The target is the Gcp-like domain-containing protein from Porphyromonadaceae.

Target sequence: MLTLGISTSSGQFALILGEDNHLIFDSTNYKNSSELSEMLSYGLDLCNKNIADIKHIIVDIGPGGTSRVRTGISFANSLSYSLDIPVCPVSSMELAGIDAYDKYKLPVVSTVKSIKGNAYTGFYDNNKIVTIKYGKIEDTVPEMVKDVNSFSVVGFHRDQIINMSSMKNRTIVDSHLFFGNAKIFAEKSELFFDRGLKFPIFAQPITEETL

Starting minibinder sequence: MKSENKKVKILLRYLLLAVAKILKGNQEAVLDVLKVYEELVKDSKSYEDYEEIAKKIKKVMKKYKVDTSEVMKLLMKNFEEINKAIKKEMKKDE

Here is the predicted structure of the unmutated complex.
Amino acid sequence: MLTLGISTSSGQFALILGEDNHLIFDSTNYKNSSELSEMLSYGLDLCNKNIADIKHIIVDIGPGGTSRVRTGISFANSLSYSLDIPVCPVSSMELAGIDAYDKYKLPVVSTVKSIKGNAYTGFYDNNKIVTIKYGKIEDTVPEMVKDVNSFSVVGFHRDQIINMSSMKNRTIVDSHLFFGNAKIFAEKSELFFDRGLKFPIFAQPITEETL
Amino acid sequence: MKSENKKVKILLRYLLLAVAKILKGNQEAVLDVLKVYEELVKDSKSYEDYEEIAKKIKKVMKKYKVDTSEVMKLLMKNFEEINKAIKKEMKKDE
């Protein structure tokens, strides 16, 4: 079963092809074009696959750069409508959580910087995103981790969280990640299939207003 | 962006997607449409830019012999959803 993954919230734009939980194409291996259609064409050709073989699209819905997230979501929704295939939304924070949990087997706190000193903060535990909040990390992080003694951190505020005075009695693992790796959309694609959306319902970005 | 241009952008978006849906069995055609679509969704477009995109859509339709009446049928089928999308996008910028 051919799966298309799209993550544009952070770092390089990533277009991912997966087959039966195996990564077969990762656009981040190329210095490349930010043009998603060209990467899709190249990946399909390289892998001897047809666009009609795609059965699911998995898309990163942020939080992240607003214009970047909307570009990826628009591409995924458009292809979903055109091919009559589901689009499966995954937050950038769930992606970060899965990535860091695989490495450290701890709950994960991830952050994305926003305006006026605010941040999106996500808490991943028990194989799911538990909550996403918007605000100052000094307020959101202590509340999210009140019931855990150990966790790993991903994202912009890793150093700030590690050095936060309210956290000095906690065991905090620095993941050294700014964001989760989109290859997870291929390697763990089955986690996302049951959330598939089809026209007239489209994937929507996570914004402050949606939280 | 002015509200007239935003409405045109949304209508061209759905026109392009209708063409792609008609041609979904043809990989070359779908990829050609997606390339025009990526150009359309870029920010800060003028009316002249939308005229150029409309020409590119016509070119794709000619290349793949897309029947104009079939396109119009799909647009009418999805008329309510298209109007909702226009309202939603217009409201965000106000």
């Amino acid at each position: 079963m051919l799966t298309l993954g799209i993550s544009t919230s952070s770092g390089q734009f990533a277009l991912i092809l997966g087959e039966d939980n195996h990564l077969i194409f990762d656009s981040t291996n190329y210095k490349n074009s930010s043009e998603l259609s060209e990467m899709l064409s190249y990946g399909l050709d390289l892998c001897n696959k047809n666009i009609a073989d795609i059965k699911h699209i998995i898309v990163d819905i942020g939080p992240g750069g607003t214009s970047r997230v909307r570009t990826g979501i628009s591409f995924a929704n458009s292809l979903s409508y055109s091919l009559d295939i589901p689009v499966c939304p995954v937050s950038s924070m769930e992606l970060a959580g899965i990535d860091a949990y695989d490495k450290y087997k701890l709950p994960v706190v991830s952050t994305v910087k926003s305006i006026k000193g605010n941040a999106y903060t996500g808490f991943y535990d028990n194989n799911k995103i538990v909550t996403i909040k918007y605000g100052k990390i000094e307020d959101t992080v202590p509340e999210m981790v009140k019931d855990v003694n150990s966790f790993s951190v991903v994202g912009f505020h890793r150093d700030q969280i590690i050095n936060m005075s309210s956290m000095k009695n906690r065991t905090i693992v620095d993941s050294h990640l700014f964001f989760g790796n989109a290859k997870i959309f291929a390697e763990k694609s089955e986690l996302f299939f049951d959330r598939g959306l089809k026209f007239p319902i489209f994937a929507q970005p996570i914004t402050e207003e949606t939280l | 962006m002015k509200s007239e241009n935003k409405k045109v952008k949304i209508l061209l978006r759905y026109l392009l997607l209708a063409v792609a849906k008609i041609l979904k069995g043809n990989q070359e055609a779908v990829l050609d449409v997606l390339k025009v679509y990526e150009e359309l969704v870029k920010d800060s477009k003028s009316y002249e830019d939308y005229e150029e995109i409309a020409k590119k859509i016509k070119k794709v339709m000619k290349k793949y012999k897309v029947d104009t009446s079939e396109v119009m049928k799909l647009l009418m089928k999805n008329f309510e959803e298209i109007n909702k999308a226009i309202k939603k996008e217009m409201k965000k910028d106000e």

All structures and binding effects described here are inferred by computation rather than observed.

## Variant 1: positions 21 and 27

The starting design, our first reference, receives phenylalanine in place of Lys21 and leucine in place of Gln27. On helix 1, Lys21 hydrogen-bonds to the backbone of target Tyr81 and forms a salt bridge with target Asp84. On helix 2, Gln27 lies against target Asn50 and Ile51, bonding to the latter's backbone.

Following these substitutions, predicted binding is greatly reduced, so the reference stays. The variant cannot be placed reliably on the target. Neither new side chain can make the old hydrogen bonds, which may explain the loss, but their effects cannot be separated.

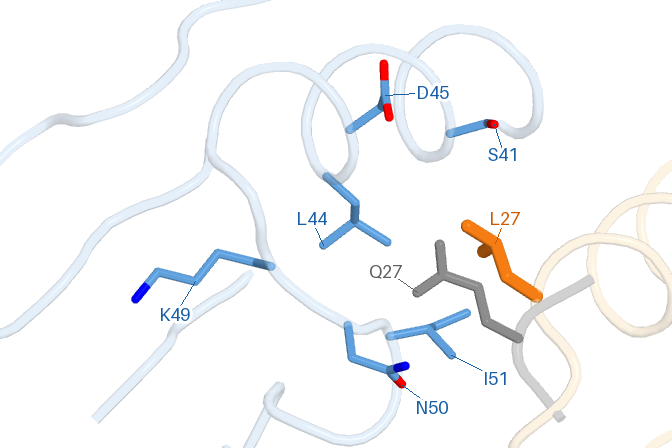
Leucine (orange) in place of binder Gln27 (gray), with target residues in blue, including Leu44, Asn50 and Ile51. Throughout, dashed lines are the polar contacts of just the one model drawn; the text goes by what most predictions agree on, which may be fewer bonds.

## Variant 2: position 20

This variant has asparagine in place of Ala20, a helix 1 residue that only grazes target Ser82.

For the Asn20 variant, the predicted strength of binding grows substantially, and it becomes the reference. Asn20 rests against target Ser82 and hydrogen-bonds to it. Elsewhere, binder Arg13 gains a hydrogen bond to target Ser74, while binder Tyr37 loses one to target Ser78. The likely advantage is that an amide can reach and pair with a serine that alanine's methyl group cannot engage.

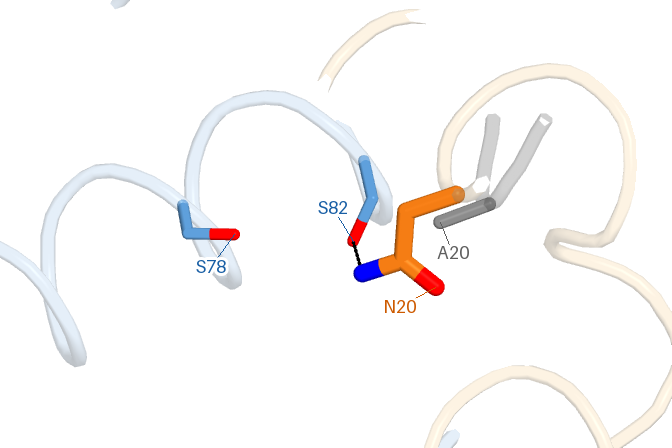
Asparagine in place of binder Ala20, with target Ser78 and Ser82.

## Variant 3: positions 21 and 93

Next come arginine in place of Lys21 and glycine in place of Asp93. In this reference, Lys21 contacts target Tyr81 and Ser82 and bonds to the tyrosine's backbone. Asp93, at the end of helix 4, just brushes target Arg70.

The pair is evaluated for its effect on binding, and the computed call is unfavorable, so neither is kept. Arg21 retains lysine's contacts and adds a salt bridge to target Asp84, while Gly93 makes no lasting contact. However, binder Arg13 and Lys42 lose hydrogen bonds to target Ser74 and Ser34, respectively. Those losses, or glycine loosening the helix, may outweigh the added salt bridge.

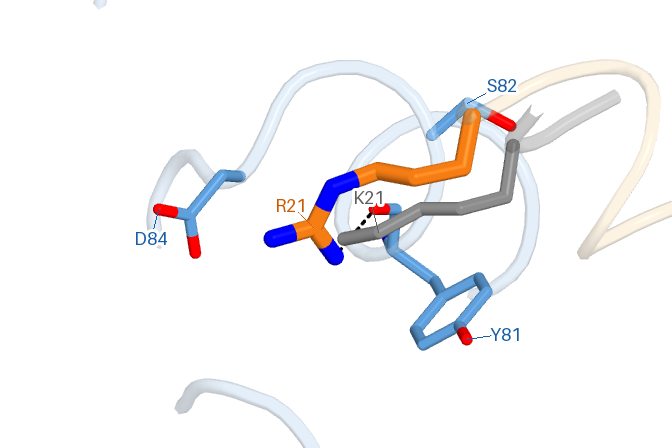
Arginine in place of binder Lys21, with target Tyr81, Ser82 and Asp84.

## Variant 4: positions 38 and 89

Here the binder has lysine in place of Glu38 and glutamine in place of Glu89. Glu38, on helix 2, sits near the like charge of target Glu35 and hydrogen-bonds to the backbone of target Leu36 and Ser37, as well as to that serine's side chain. Glu89, on helix 4, lies against target Ile73 and bonds to target Ser74 and Asn77.

Binding-wise, the variant is predicted to be severely impaired, and it is dropped. No trustworthy bound arrangement emerges. Lysine might seem a natural partner for target Glu35, but it cannot accept hydrogen bonds from backbone NH groups at the start of a target helix, as a carboxylate can. That is a plausible cause, though Gln89 may contribute.

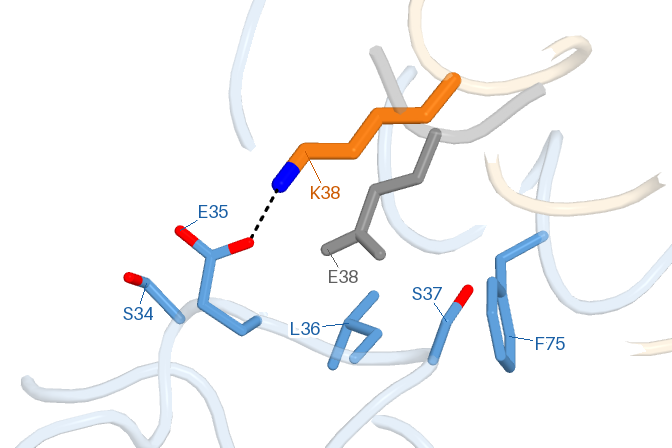
Lysine in place of binder Glu38, with target Glu35, Leu36, Ser37 and Phe75.

## Variant 5: positions 17 and 81

The substitutions are methionine in place of Leu17 and asparagine in place of Glu81. Leu17, on helix 1, rests on target Ser78 and Tyr81. Glu81, on helix 4, meets the target loop residues Phe199 and Pro200.

Following the two substitutions, modelled binding is enhanced, and both enter the reference. Met17 keeps leucine's partners and also reaches target Phe202, while Asn81 keeps glutamate's. Binder Lys24 also gains a salt bridge to target Asp84. A longer, flexible side chain may fit the aromatic patch better, and removing a charge beside a nonpolar loop may help too. Either could account for the gain.

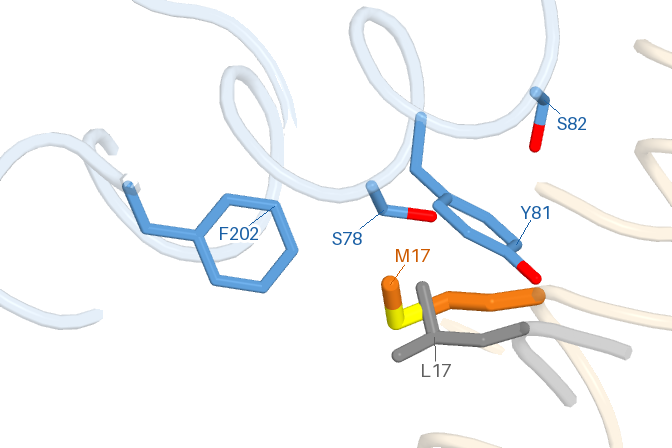
Methionine in place of binder Leu17, with target Ser78, Tyr81, Ser82 and Phe202.

## Variant 6: positions 43 and 78

This variant carries tyrosine in place of Asp43 and glutamine in place of Asn78. Asp43, in the loop after helix 2, has no persistent target contact, while Asn78, on helix 4, leans on target Phe199.

For this variant, the expected strength of binding shrinks sharply, and the reference stands. Its position on the target is too uncertain for contacts to explain the loss. Aspartate often stabilizes turns, so a bulky ring might disturb the binder's loop, but neither substitution is tested alone.

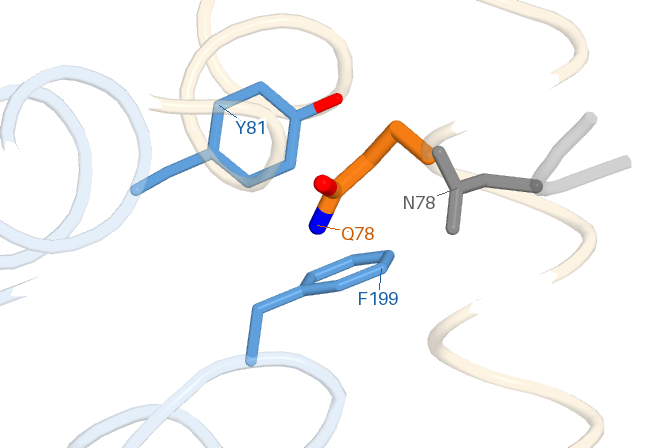
Glutamine in place of binder Asn78, with the variant overlaid on the earlier design's pose beside target Tyr81 and Phe199.

## Variant 7: position 38

The only substitution is proline in place of Glu38, whose carboxylate hydrogen-bonds to target Leu36 and Ser37.

Proline is evaluated for its effect on binding, and the predicted call is strongly unfavorable, so glutamate stays. Pro38 touches target Thr71 and makes none of the old bonds. Farther away, binder Lys21 and Lys24 lose their salt bridges to target Asp84. This isolates position 38 as sensitive, probably through the lost hydrogen bonds, proline's distortion of helix 2, or both.

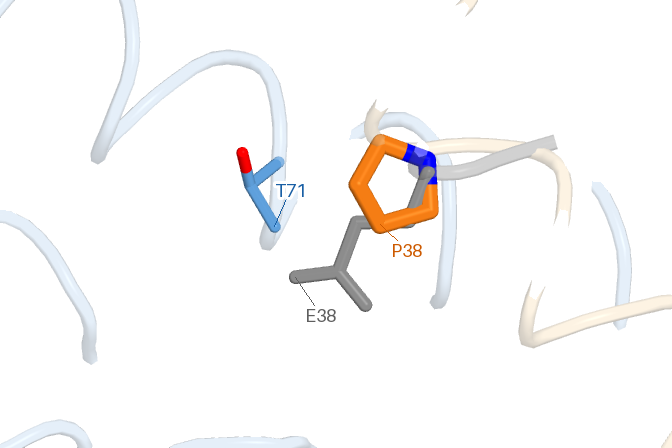
Proline in place of binder Glu38, with the old binder overlaid on the new pose beside target Thr71.

## Variant 8: position 73

Now the binder has arginine in place of Lys73, a helix 4 residue with no regular partner on the target.

Binding-wise, the Arg73 variant is predicted to be improved, and it becomes the reference. Arginine makes no sustained contact either, so the interface does not explain the gain. An effect on the binder's own stability is possible but speculative.

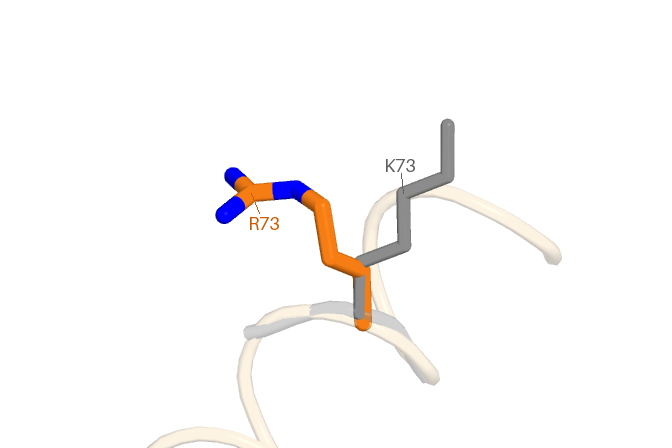
Arginine in place of binder Lys73, with no target residue near enough to draw.

## Variant 9: positions 42 and 78

This variant combines phenylalanine in place of Lys42 with glutamine in place of Asn78. From the loop after helix 2, Lys42 bonds to the backbone of target Ser34, forms a salt bridge with target Glu35 and lies along target Thr71. Asn78 now hydrogen-bonds to target Tyr81 and touches target Phe199.

Following these substitutions, computed binding is greatly reduced, and neither is carried forward. Phe42 only skims target Ser67 and Thr71, while Gln78 contacts target Tyr81 and Phe199 without the hydrogen bond. Both sites give up polar interactions, so either could be responsible.

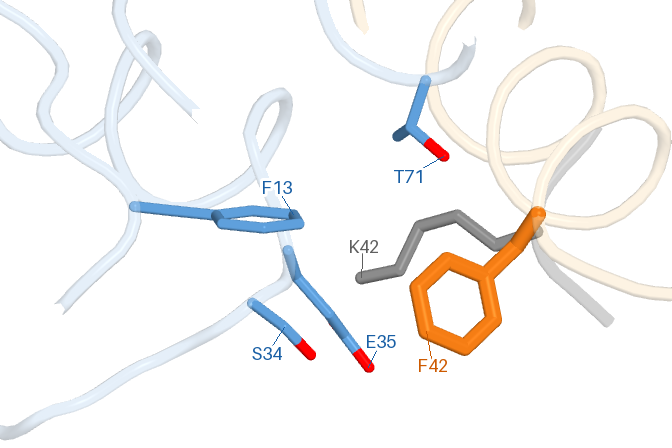
Phenylalanine in place of binder Lys42, with target Phe13, Ser34, Glu35 and Thr71.

## Variant 10: positions 13 and 42

Phenylalanine in place of Lys42 is now paired with leucine in place of Arg13. Lys42 engages target Ser34, Glu35 and Thr71 as before, and Arg13, on helix 1, has only marginal contact with target Ser74.

For this variant, the modelled strength of binding shrinks steeply, leaving the reference as it is. Leu13 finds no stable partner. Phe42 settles against target Phe13 and Thr71, but cannot supply lysine's hydrogen bond or salt bridge. Two large losses now share Phe42, suggesting that aromatic packing is a poor trade for those polar contacts.

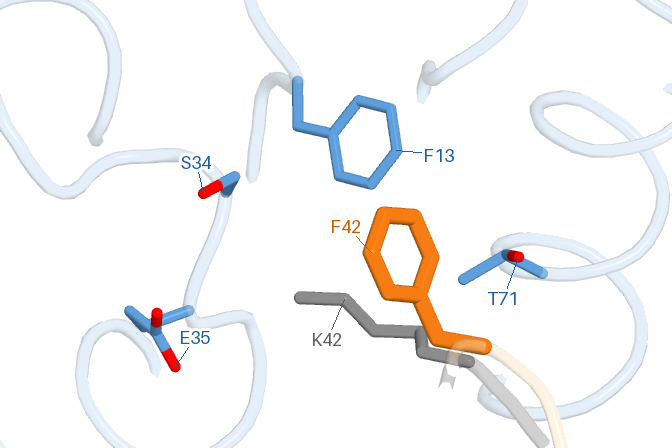
Phenylalanine in place of binder Lys42 in this variant, with target Phe13, Ser34, Glu35 and Thr71.

## Variant 11: positions 24 and 38

The binder receives glutamine in place of Lys24 and phenylalanine in place of Glu38. Lys24, in the loop between helices 1 and 2, lightly brushes target Ser82 and Leu83. Glu38 holds its hydrogen bonds to target Leu36 and Ser37.

The pair is evaluated for its effect on binding, and the computed call is strongly unfavorable, so it is discarded. There is no dependable model of the complex to inspect. Gln24 cannot be cleared, but lysine, proline and phenylalanine at position 38 all accompany large losses, and none of those side chains can accept glutamate's hydrogen bonds.

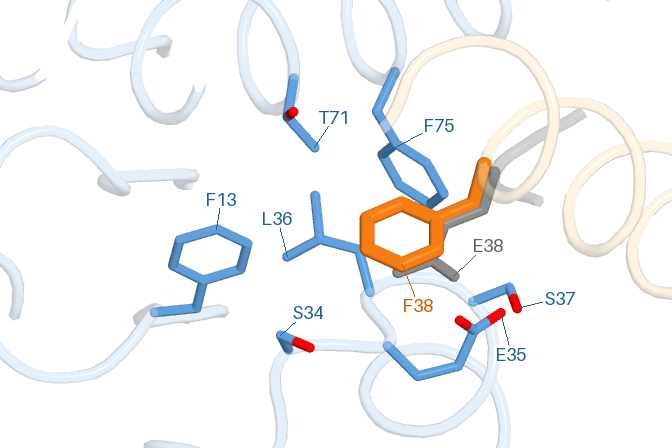
Phenylalanine in place of binder Glu38, with target residues including Glu35, Leu36, Ser37 and Phe75.

## Variant 12: position 35

This variant has serine in place of Lys35, a helix 2 residue in glancing contact with target Ser37.

Binding-wise, the Ser35 variant is predicted to be essentially unchanged, and the reference keeps lysine. Serine meets target Ser37 just as faintly. Helix 4 picks up contacts with target Ser74, Phe199 and Phe202, without evident benefit. Binder position 35 is probably too peripheral for this exchange to matter.

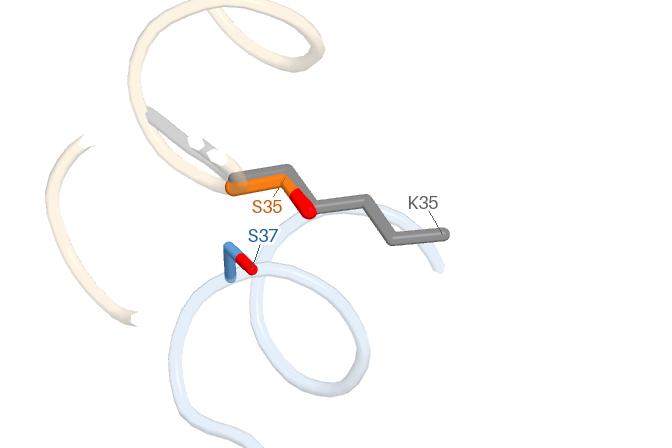
Serine in place of binder Lys35, with target Ser37.

## Variant 13: positions 37 and 78

Here the substitutions are valine in place of Tyr37 and glutamine in place of Asn78. Tyr37, on helix 2, lies across target Ser74 and Ser78 and hydrogen-bonds to the former. Asn78 bonds to target Tyr81 and touches target Phe199.

Following these substitutions, predicted binding is enhanced, and both join the reference. Val37 rests on target Ser74, and Gln78 on target Tyr81 and Phe199, neither with a hydrogen bond. Meanwhile, binder Asn20 gains a bond to target Ser78 and binder Met17 reaches target Asn77, though binder Lys42 loses its bond to target Ser34.

Removing the bulky ring may let helix 1 sit better, but the credit belongs to the pair. Since Gln78 is accommodated here, suspicion in variants 6 and 9 shifts toward Tyr43 and Phe42.

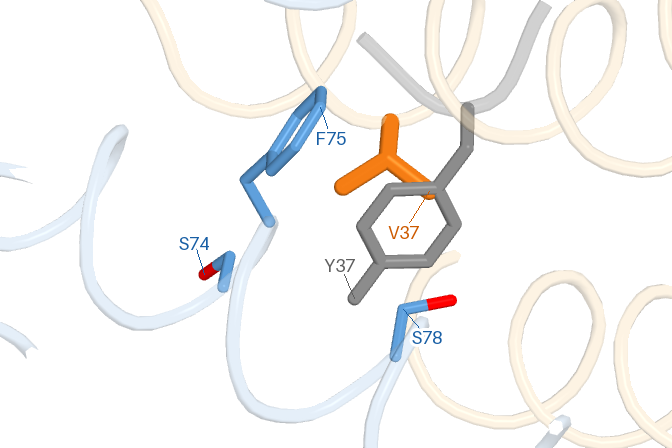
Valine in place of binder Tyr37, with target Ser74, Phe75 and Ser78.

## Variant 14: position 68

The substitution is valine in place of Thr68, a helix 4 residue that makes no consistent target contact.

For the Val68 variant, the predicted strength of binding persists at about the same level, and threonine is retained. Valine also stays off the interface, and its similar size and branching probably leave the binder little changed.

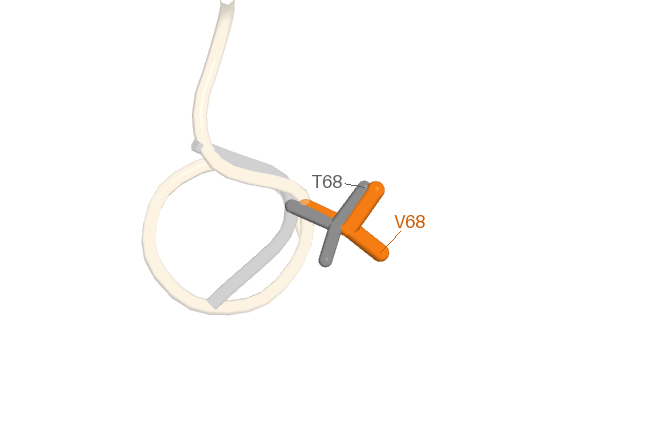
Valine in place of binder Thr68, with no target residue close enough to show.

## Variant 15: positions 13 and 60

This variant has leucine in place of Arg13 and isoleucine in place of Val60. Arg13 just grazes target Ser74, and Val60, on helix 3, has no lasting target contact.

The pair is evaluated for its effect on binding, and the computed call is roughly neutral, so the reference stays. Leu13 grazes the same serine, and Ile60 remains off the interface. Leu13 appears tolerated, which strengthens the inference that Phe42 drives the loss in variant 10.

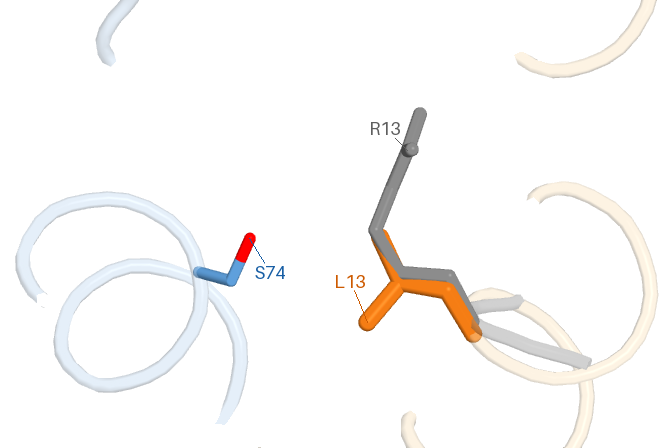
Leucine in place of binder Arg13, with target Ser74.

## The resulting design

The best design is variant 13, which differs from the start by Met17, Asn20, Val37, Arg73, Gln78 and Asn81. It is predicted to bind far better than the starting design, and its interface is modelled with confidence.

Final sequence: MKSENKKVKILLRYLLMAVNKILKGNQEAVLDVLKVVEELVKDSKSYEDYEEIAKKIKKVMKKYKVDTSEVMRLLMKQFENINKAIKKEMKKDE

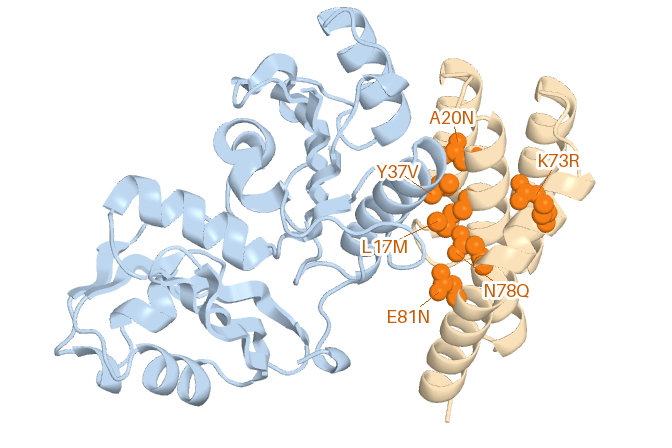
The whole final complex, with the target pale blue, the binder pale orange and side chains that differ from the start as orange spheres.

## What this target wants from a binder

The predictions favor a nonpolar contact surface flanked by well-placed polar groups. On binder helix 2, Val30, Leu31 and Leu34 cover target Leu40, Ile51, Phe75 and Leu79, although no variant tests them. Beside them, glutamate is favored at position 38 to accept hydrogen bonds from target Leu36 and Ser37, despite the nearby negative charge. A compact valine at 37 is favored together with glutamine at 78.

On helix 1, the clearest predicted gain is asparagine at 20, facing target Ser78 and Ser82. Flexible methionine at 17 and neutral asparagine at binder position 81 are favored as a pair around target Tyr81, Pro200 and Phe202. Binder Lys21 and Gln27, which bond to the target backbone, appear worth keeping, and Arg73 is favored for reasons the contacts do not reveal.

The predictions argue against replacing binder Glu38 with a positive residue, an aromatic ring or proline. They also discourage aromatics at binder loop positions 42 and 43, although that evidence comes from paired substitutions and Lys42 is not among the final design's main contacts. In general, they favor preserving side chains that hydrogen-bond to the target's backbone over exchanging them for hydrophobic bulk.